Student: Which surface does this nanobody cover? Its target is a cation transporter from Desulfovibrio, possibly just one domain of it.

Target: MKALHLLKYVRSFVDGRVRIRHPALHDASVAALAEARMKTIAGVASVECNPVSGSVLITYDSKIIPKDRLFAIGEAWAVYLDKVKTGKAADVPEF

Starting binder: EVQLVESGGGVVQPGGSLRLSCAASGFTISNYFLYWYRQAAGIERELIASIIGENFTPYVDSVKGRFTISRDNSENTMYLQMNSLRAEDTGLYYCAARLDDYYDPDGGDFLDYWGQGTLVTVSS

Structure prediction before any mutation:
Amino acid sequence: MKALHLLKYVRSFVDGRVRIRHPALHDASVAALAEARMKTIAGVASVECNPVSGSVLITYDSKIIPKDRLFAIGEAWAVYLDKVKTGKAADVPEF
Amino acid sequence: EVQLVESGGGVVQPGGSLRLSCAASGFTISNYFLYWYRQAAGIERELIASIIGENFTPYVDSVKGRFTISRDNSENTMYLQMNSLRAEDTGLYYCAARLDDYYDPDGGDFLDYWGQGTLVTVSS
């Protein structure tokens, strides 16, 4: 990847389970959008956002979605969330 | 007392190699996400390599295939093997660690440990 924006937001990671914390996820509408879109991705089993902590917990089946693809999707989201935090216009990632 | 200490920096010609070490004390690196950053003069500090979990070691494209991050839990030390060095690799190299929240699920204050940096100079 050309840059590694996502990795500083990763709070826990084991195979099948990743937790992200990002300041933009304190906004409940941003969190709801991210939750709704991540749930549509093949291999993602659950997505739980917590706007109080600004976190999202994702469980996934690594036999369906490779971690490289999951982290590439996460990188696009990290870029989006960074733009939202600074008040910039941003396109919601599509996968 | 928590410490990260980088070593192994120096002056090397283009095409050369260096191995950086990051020795940790006061905590066990096996429970941590591990990072190498670099900073060239006048540029923001850049994440270049990391160890995220047991089998995930992502690299930025500019170093992929040339640099290898690794760790030795018995020595409580992380390494960066730097091959095929280029002039643009010149900079101050920092290691950093962040506790994997799995091992402290209370999720308390933001906690990053940083080393002081080791200088790498690539010049002919």

Tutor: It covers the target's N-terminal stretch, from M1 through L7 to the strand carrying R11 and F13, plus K67 and F71 on a helix. Numbering is sequential along each chain, without an antibody scheme. Every structure and effect on binding here comes from computation, not from experiment.

Student: If Y59L is the only difference from the starting binder, does binding remain the same?

Tutor: Yes, it is predicted to stay about the same. Binder Y59, in CDR2, only grazes target M1 and L4, and leucine still grazes L4, so the ring seems to contribute little. The starting design remains the running best.

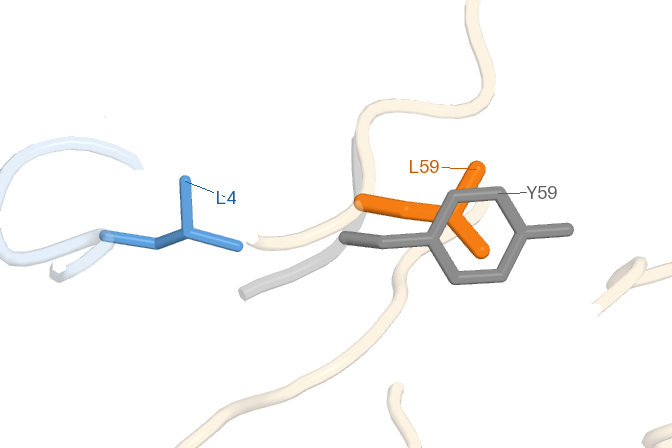
Y59L beside target L4, with the old side chain gray, the new one orange and the target blue. These views use one predicted model apiece and draw its polar contacts as dashes; some don't hold up in repeat predictions, and the text doesn't count them.

Student: What is the expected outcome of R98Q/D101G relative to the running best?

Tutor: Binding is likely much impaired, and the candidate is dropped. In CDR3, binder D101 rests against target R11 and shares a backbone hydrogen bond with it, while binder R98 puts a like charge nearby. The candidate has no reliable pose. Glycine may loosen the loop, but either edit could be responsible.

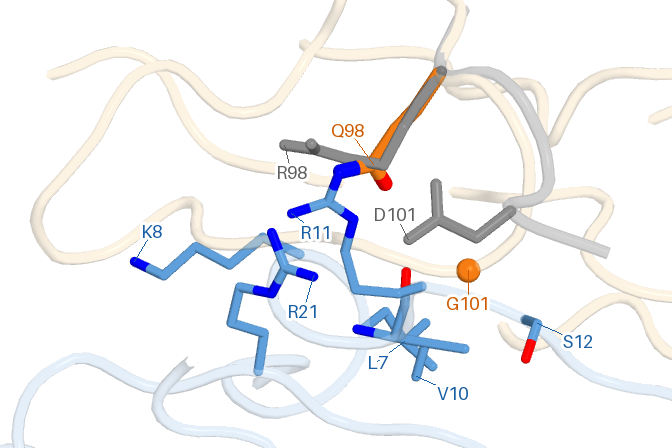
R98Q/D101G laid onto the earlier pose, near target L7, K8, R11 and R21.

Student: Suppose D101E/G107P goes into the binder. What happens to binding?

Tutor: It likely improves, making this the running best. Binder E101 keeps the backbone bond and packing with target R11 and adds salt bridges to target R11 and R21, plausibly because glutamate reaches farther. Proline, like the glycine before it, only brushes target R21. Binder D100 also gains a hydrogen bond to the backbone of target F13, while binder F56 loses its packing on F13. Neither edit can be credited alone.

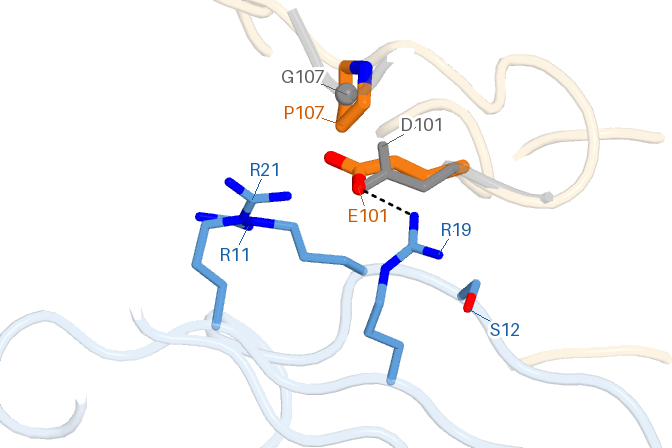
D101E/G107P with target R11, S12, R19 and R21.

Student: Is the I52L/L99I candidate going to bind the target worse?

Tutor: No, it is predicted to bind better, and both edits carry forward. Binder I52 packs against target F13 alone, whereas L52 reaches target L7, F13 and F71. Binder F56 regains F13, though binder E101 loses its bridge to target R21. Binder position 99 skims target R11 either way. Leucine's shape may suit this hydrophobic patch better, but its effect is not isolated.

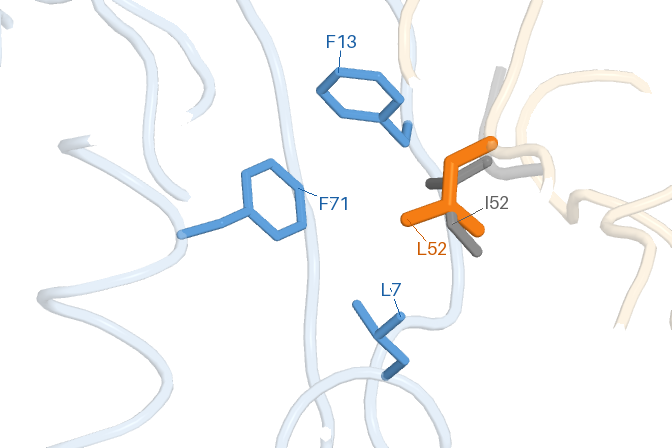
I52L with target L7, F13 and F71.

Student: Does the E101R candidate still hold onto the target as well as before?

Tutor: No, it is expected to hold on far less well, so glutamate stays. In the running best, binder E101 pairs with the backbone of target R11 and forms a salt bridge, here with target R19. With arginine, no dependable pose emerges. A positive charge among the target's arginines probably replaces attraction with repulsion.

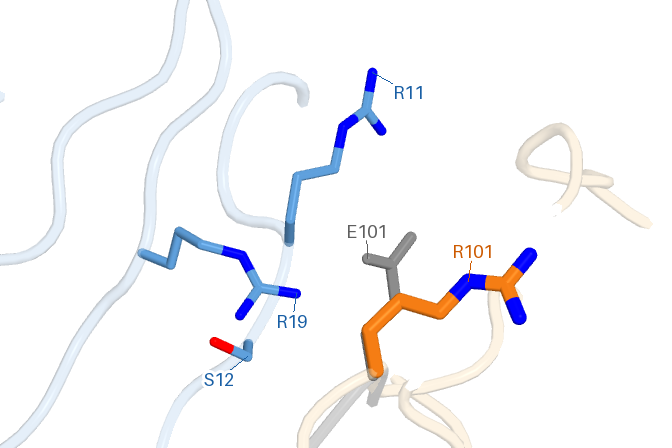
E101R with target R11, S12 and R19.

Student: In your view, is L52D/E101S a gain or a loss for binding?

Tutor: A large predicted loss, so neither edit is kept. Binder L52 lies against target L7, F13 and F71, and binder E101 bridges to target R19; the candidate's contacts are too uncertain to describe. Aspartate would put a charge in a greasy patch and serine cannot form a salt bridge, so both may hurt.

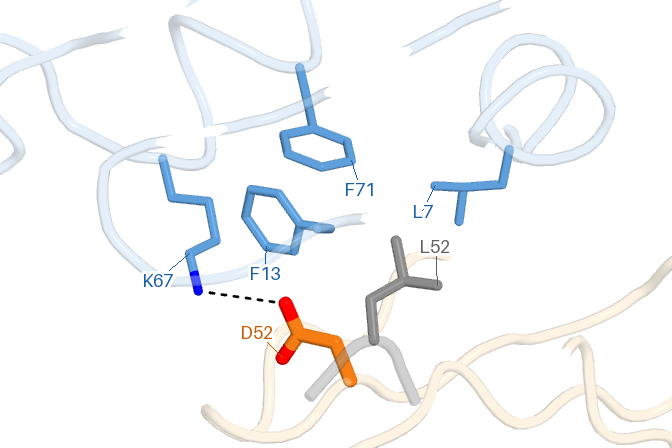
L52D with target L7, F13, K67 and F71.

Student: If F56E/D100H is all that differs from the running best, is binding unchanged?

Tutor: No, computed binding falls sharply, and the running best stands. Binder F56 contacts target F13, K67 and F71, while binder D100 rests on target S12 and hydrogen bonds to the F13 backbone. The candidate cannot be placed confidently. Losing the aromatic cover, disturbing CDR3 along the strand, or both could explain that.

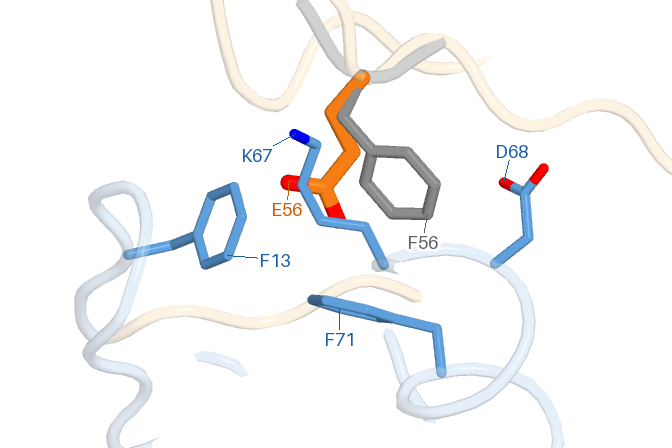
F56E laid onto the earlier pose, with target F13, K67, D68 and F71.

Student: What should I expect from F110D relative to the running best?

Tutor: Likely comparable binding, and the edit is not carried forward. Neither side chain at this CDR3 position touches the target steadily, which may explain the tolerance. Elsewhere, binder Y35 gains packing on target L7 and binder E101 a bridge to target R21, while binder L52 loses target F13.

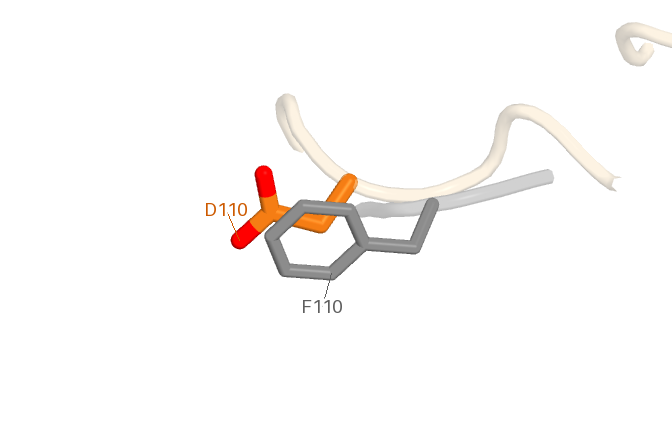
F110D, with no target residue close enough to draw.

Student: Suppose the binder receives Y35R. What happens then?

Tutor: Predicted binding improves greatly, and this becomes the running best. Binder Y35, in CDR1, only grazes target L7 by this stage, whereas arginine packs against it and hydrogen bonds to its backbone. Binder E101 loses its bridge to target R19, yet this single edit still wins. A long, flexible hydrogen bond donor seems well suited to reaching that backbone.

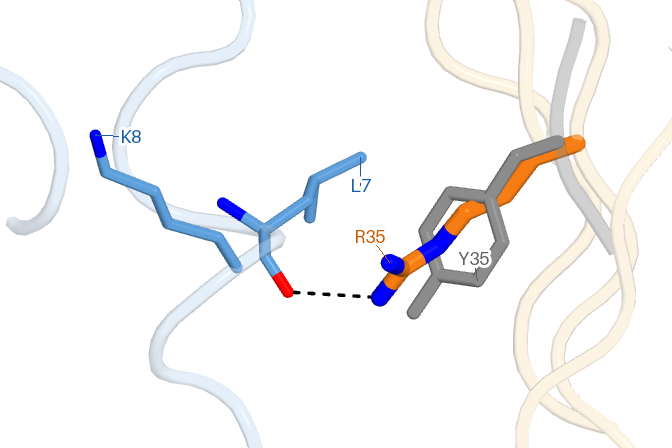
Y35R with target L7 and K8.

Student: Is R35I/R98W going to bind worse?

Tutor: Yes, far worse in the prediction, so both arginines stay. Binder R35 and R98 hydrogen bond to the backbones of target L7 and K8, respectively. The candidate has no trustworthy pose. Isoleucine's side chain cannot donate such a bond and tryptophan may crowd the site, but their shares cannot be separated.

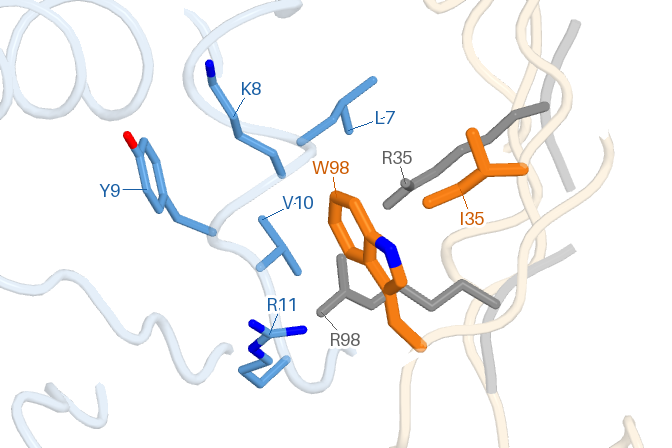
R35I/R98W with the target stretch from L7 to R11.

Student: Does F33A/R98E hold on as well as the running best?

Tutor: No, its modelled hold is much weaker, and it is set aside. Binder F33 lies across target V10, R11, S12 and F13, a span alanine could hardly cover. Glutamate at binder position 98 might seem attractive beside target R11, but it cannot donate arginine's hydrogen bond to the target K8 backbone. Without a reliable pose, both explanations remain inferences.

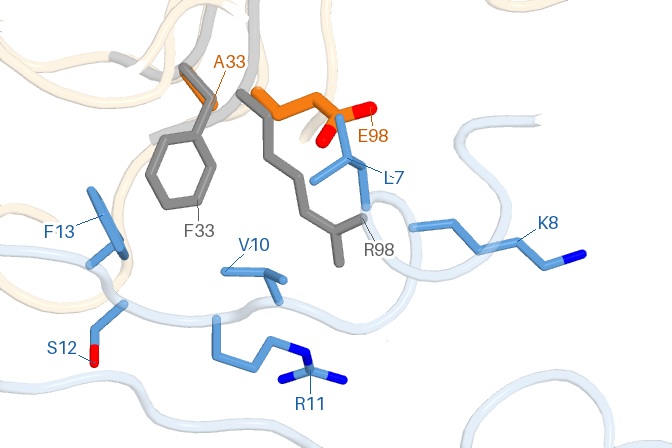
F33A/R98E laid onto the earlier pose, with target K8, V10, R11, S12 and F13.

Student: Would you call E54R/N55D a gain or a loss?

Tutor: A predicted gain, and it becomes the running best. Neither CDR2 position makes lasting contact with the target, before or after. Elsewhere, binder Y59 gains a backbone hydrogen bond with target M1, and binder E101 recovers its bridge to target R19. The effect may be indirect; contacts at the edited positions do not explain it.

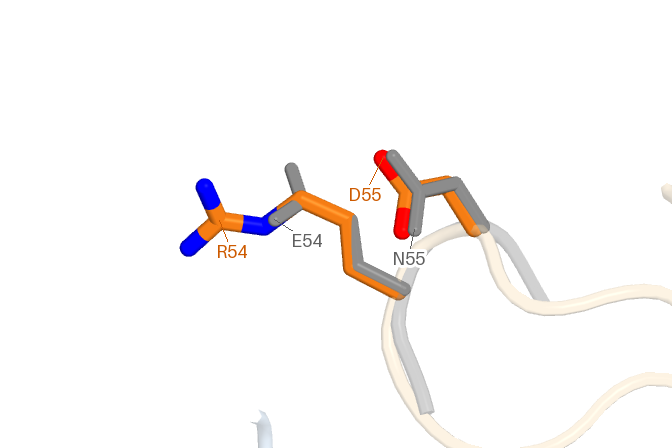
E54R/N55D, with no target residue within drawing distance.

Student: With L52N/P58W as the only difference, does binding stay the same?

Tutor: No, it is expected to drop steeply, and the candidate is discarded. Binder L52 sits against target L7, F13 and F71, while binder P58 lightly touches target M1, L4 and L7. The new pose is uncertain. Polar asparagine probably suits the hydrophobic patch poorly, and tryptophan may be too bulky to replace proline.

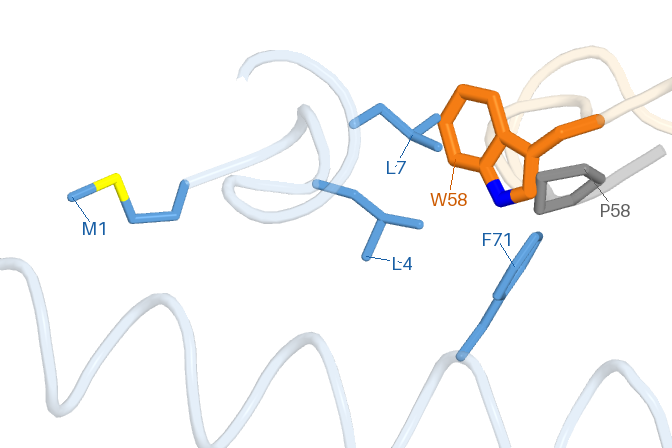
P58W with target M1, L4, L7 and F71.

Student: What is the expected outcome for R54D/E101R?

Tutor: Likely severely impaired binding, leaving the running best unchanged. Binder R54 has no steady partner on the target, but binder E101 bridges to target R11 and R19. The candidate finds no convincing pose. E101R is already very damaging alone, so charge repulsion could suffice, and this says little about R54D.

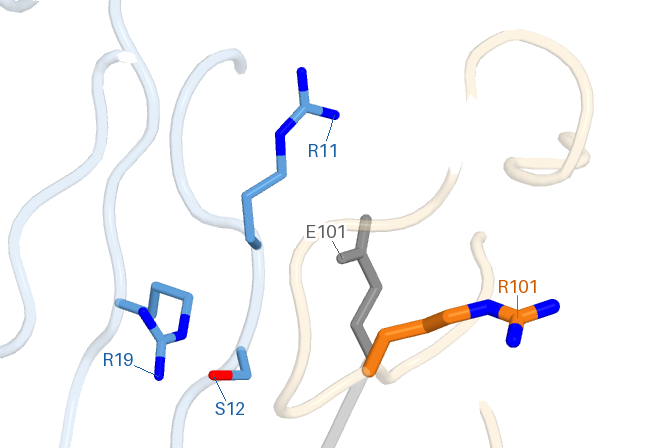
E101R near target R11, S12 and R19.

Student: Suppose R98K/F110Y is introduced. How does binding respond?

Tutor: Little change is predicted, and the edits are not kept. Lysine, like arginine, leaves a positive charge near target R11. Binder F110 just skims that residue, and tyrosine makes no steady contact. Both swaps are conservative, which probably explains the tolerance.

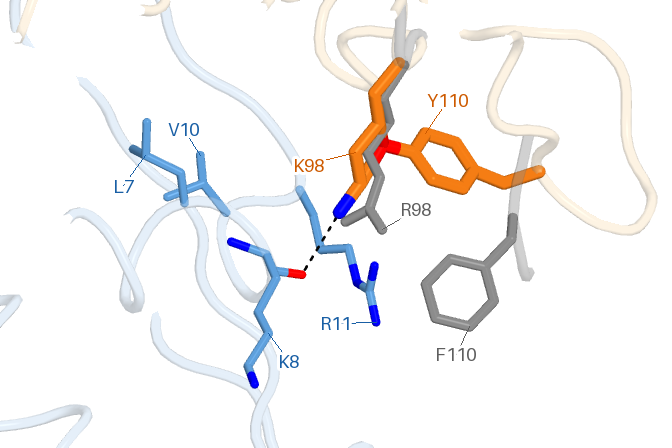
R98K/F110Y with target L7, K8, V10 and R11.

Student: Will R35T/P58Y bind the target worse?

Tutor: Yes, it is computed to bind far worse, so it is dropped. Threonine loses binder R35's hydrogen bond to the target L7 backbone. Binder Y58 makes fuller contact than proline, packing against target K2, A3 and L7 and bonding to the A3 backbone, and binder Y102 picks up target R17. However, binder Y59 and D61 lose their backbone bonds with target M1, and D61 its packing there. The new contacts apparently cannot replace the old.

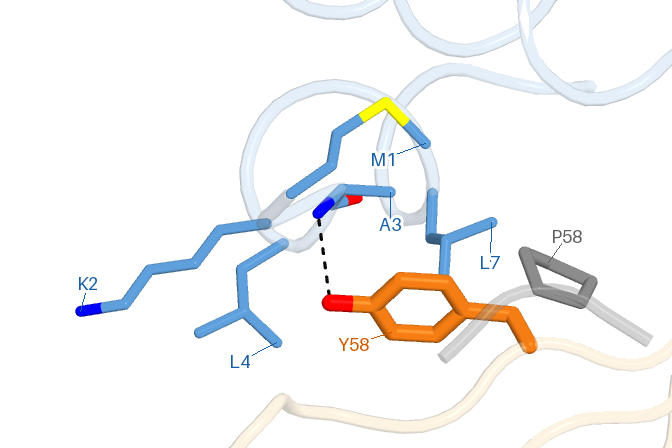
P58Y with target M1, K2, A3, L4 and L7.

Student: Does R98E/Y102R still hold on as well as before?

Tutor: No, it is predicted to hold far less well, and the running best stays. Binder R98 sits near target R11, and binder Y102 rests against target V14. The candidate has no dependable pose. Removing the like charge does not rescue this pair; lost tyrosine packing or a disturbed CDR3 may be the cause.

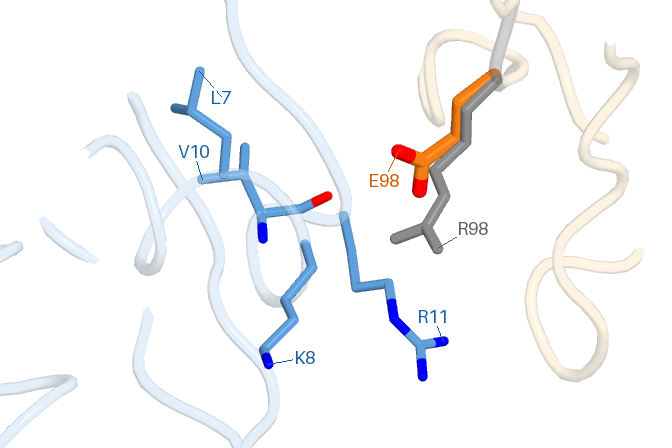
R98E laid onto the earlier pose, with target L7, K8, V10 and R11.

Student: Which design is best overall?

Tutor: The one carrying Y35R/I52L/E54R/N55D/L99I/D101E/G107P. It is predicted to bind far better than the start, with a confidently modelled interface.

Its sequence is: EVQLVESGGGVVQPGGSLRLSCAASGFTISNYFLRWYRQAAGIERELIASILGRDFTPYVDSVKGRFTISRDNSENTMYLQMNSLRAEDTGLYYCAARIDEYYDPDPGDFLDYWGQGTLVTVSS

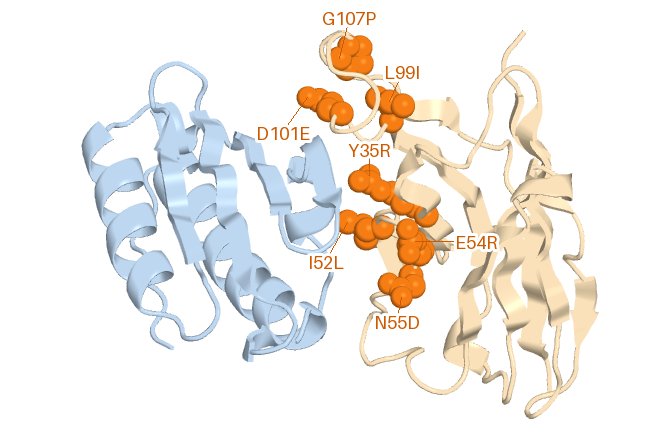
The whole final complex, with the target pale blue, the binder pale orange and side chains that differ from the start as orange spheres.

Student: What does this target want from a binder?

Tutor: The predictions favor hydrophobic cover over target L4, L7, F13 and F71, supplied by binder F33, L47, L52 and F56, with binder Y102 on target V14. They also favor hydrogen bonds to the target's backbone: binder Y59 and D61 to target M1, binder D100 to target F13, and binder R35 to target L7, where arginine gives the clearest single gain. At binder position 101 they favor glutamate, which pairs with the backbone of target R11 and offers a negative charge to R11 and R19.

Within the binder, position 110 and the side chain at 59 tolerate the swaps tried, and 98 appears content with arginine or lysine despite the nearby like charge. The firmest thing to avoid is arginine at 101. Paired edits also argue, less directly, against polar or acidic residues at 52 and 56, bulky rings at 58, shorter side chains at 33 and 35, and removing the positive charge at 98.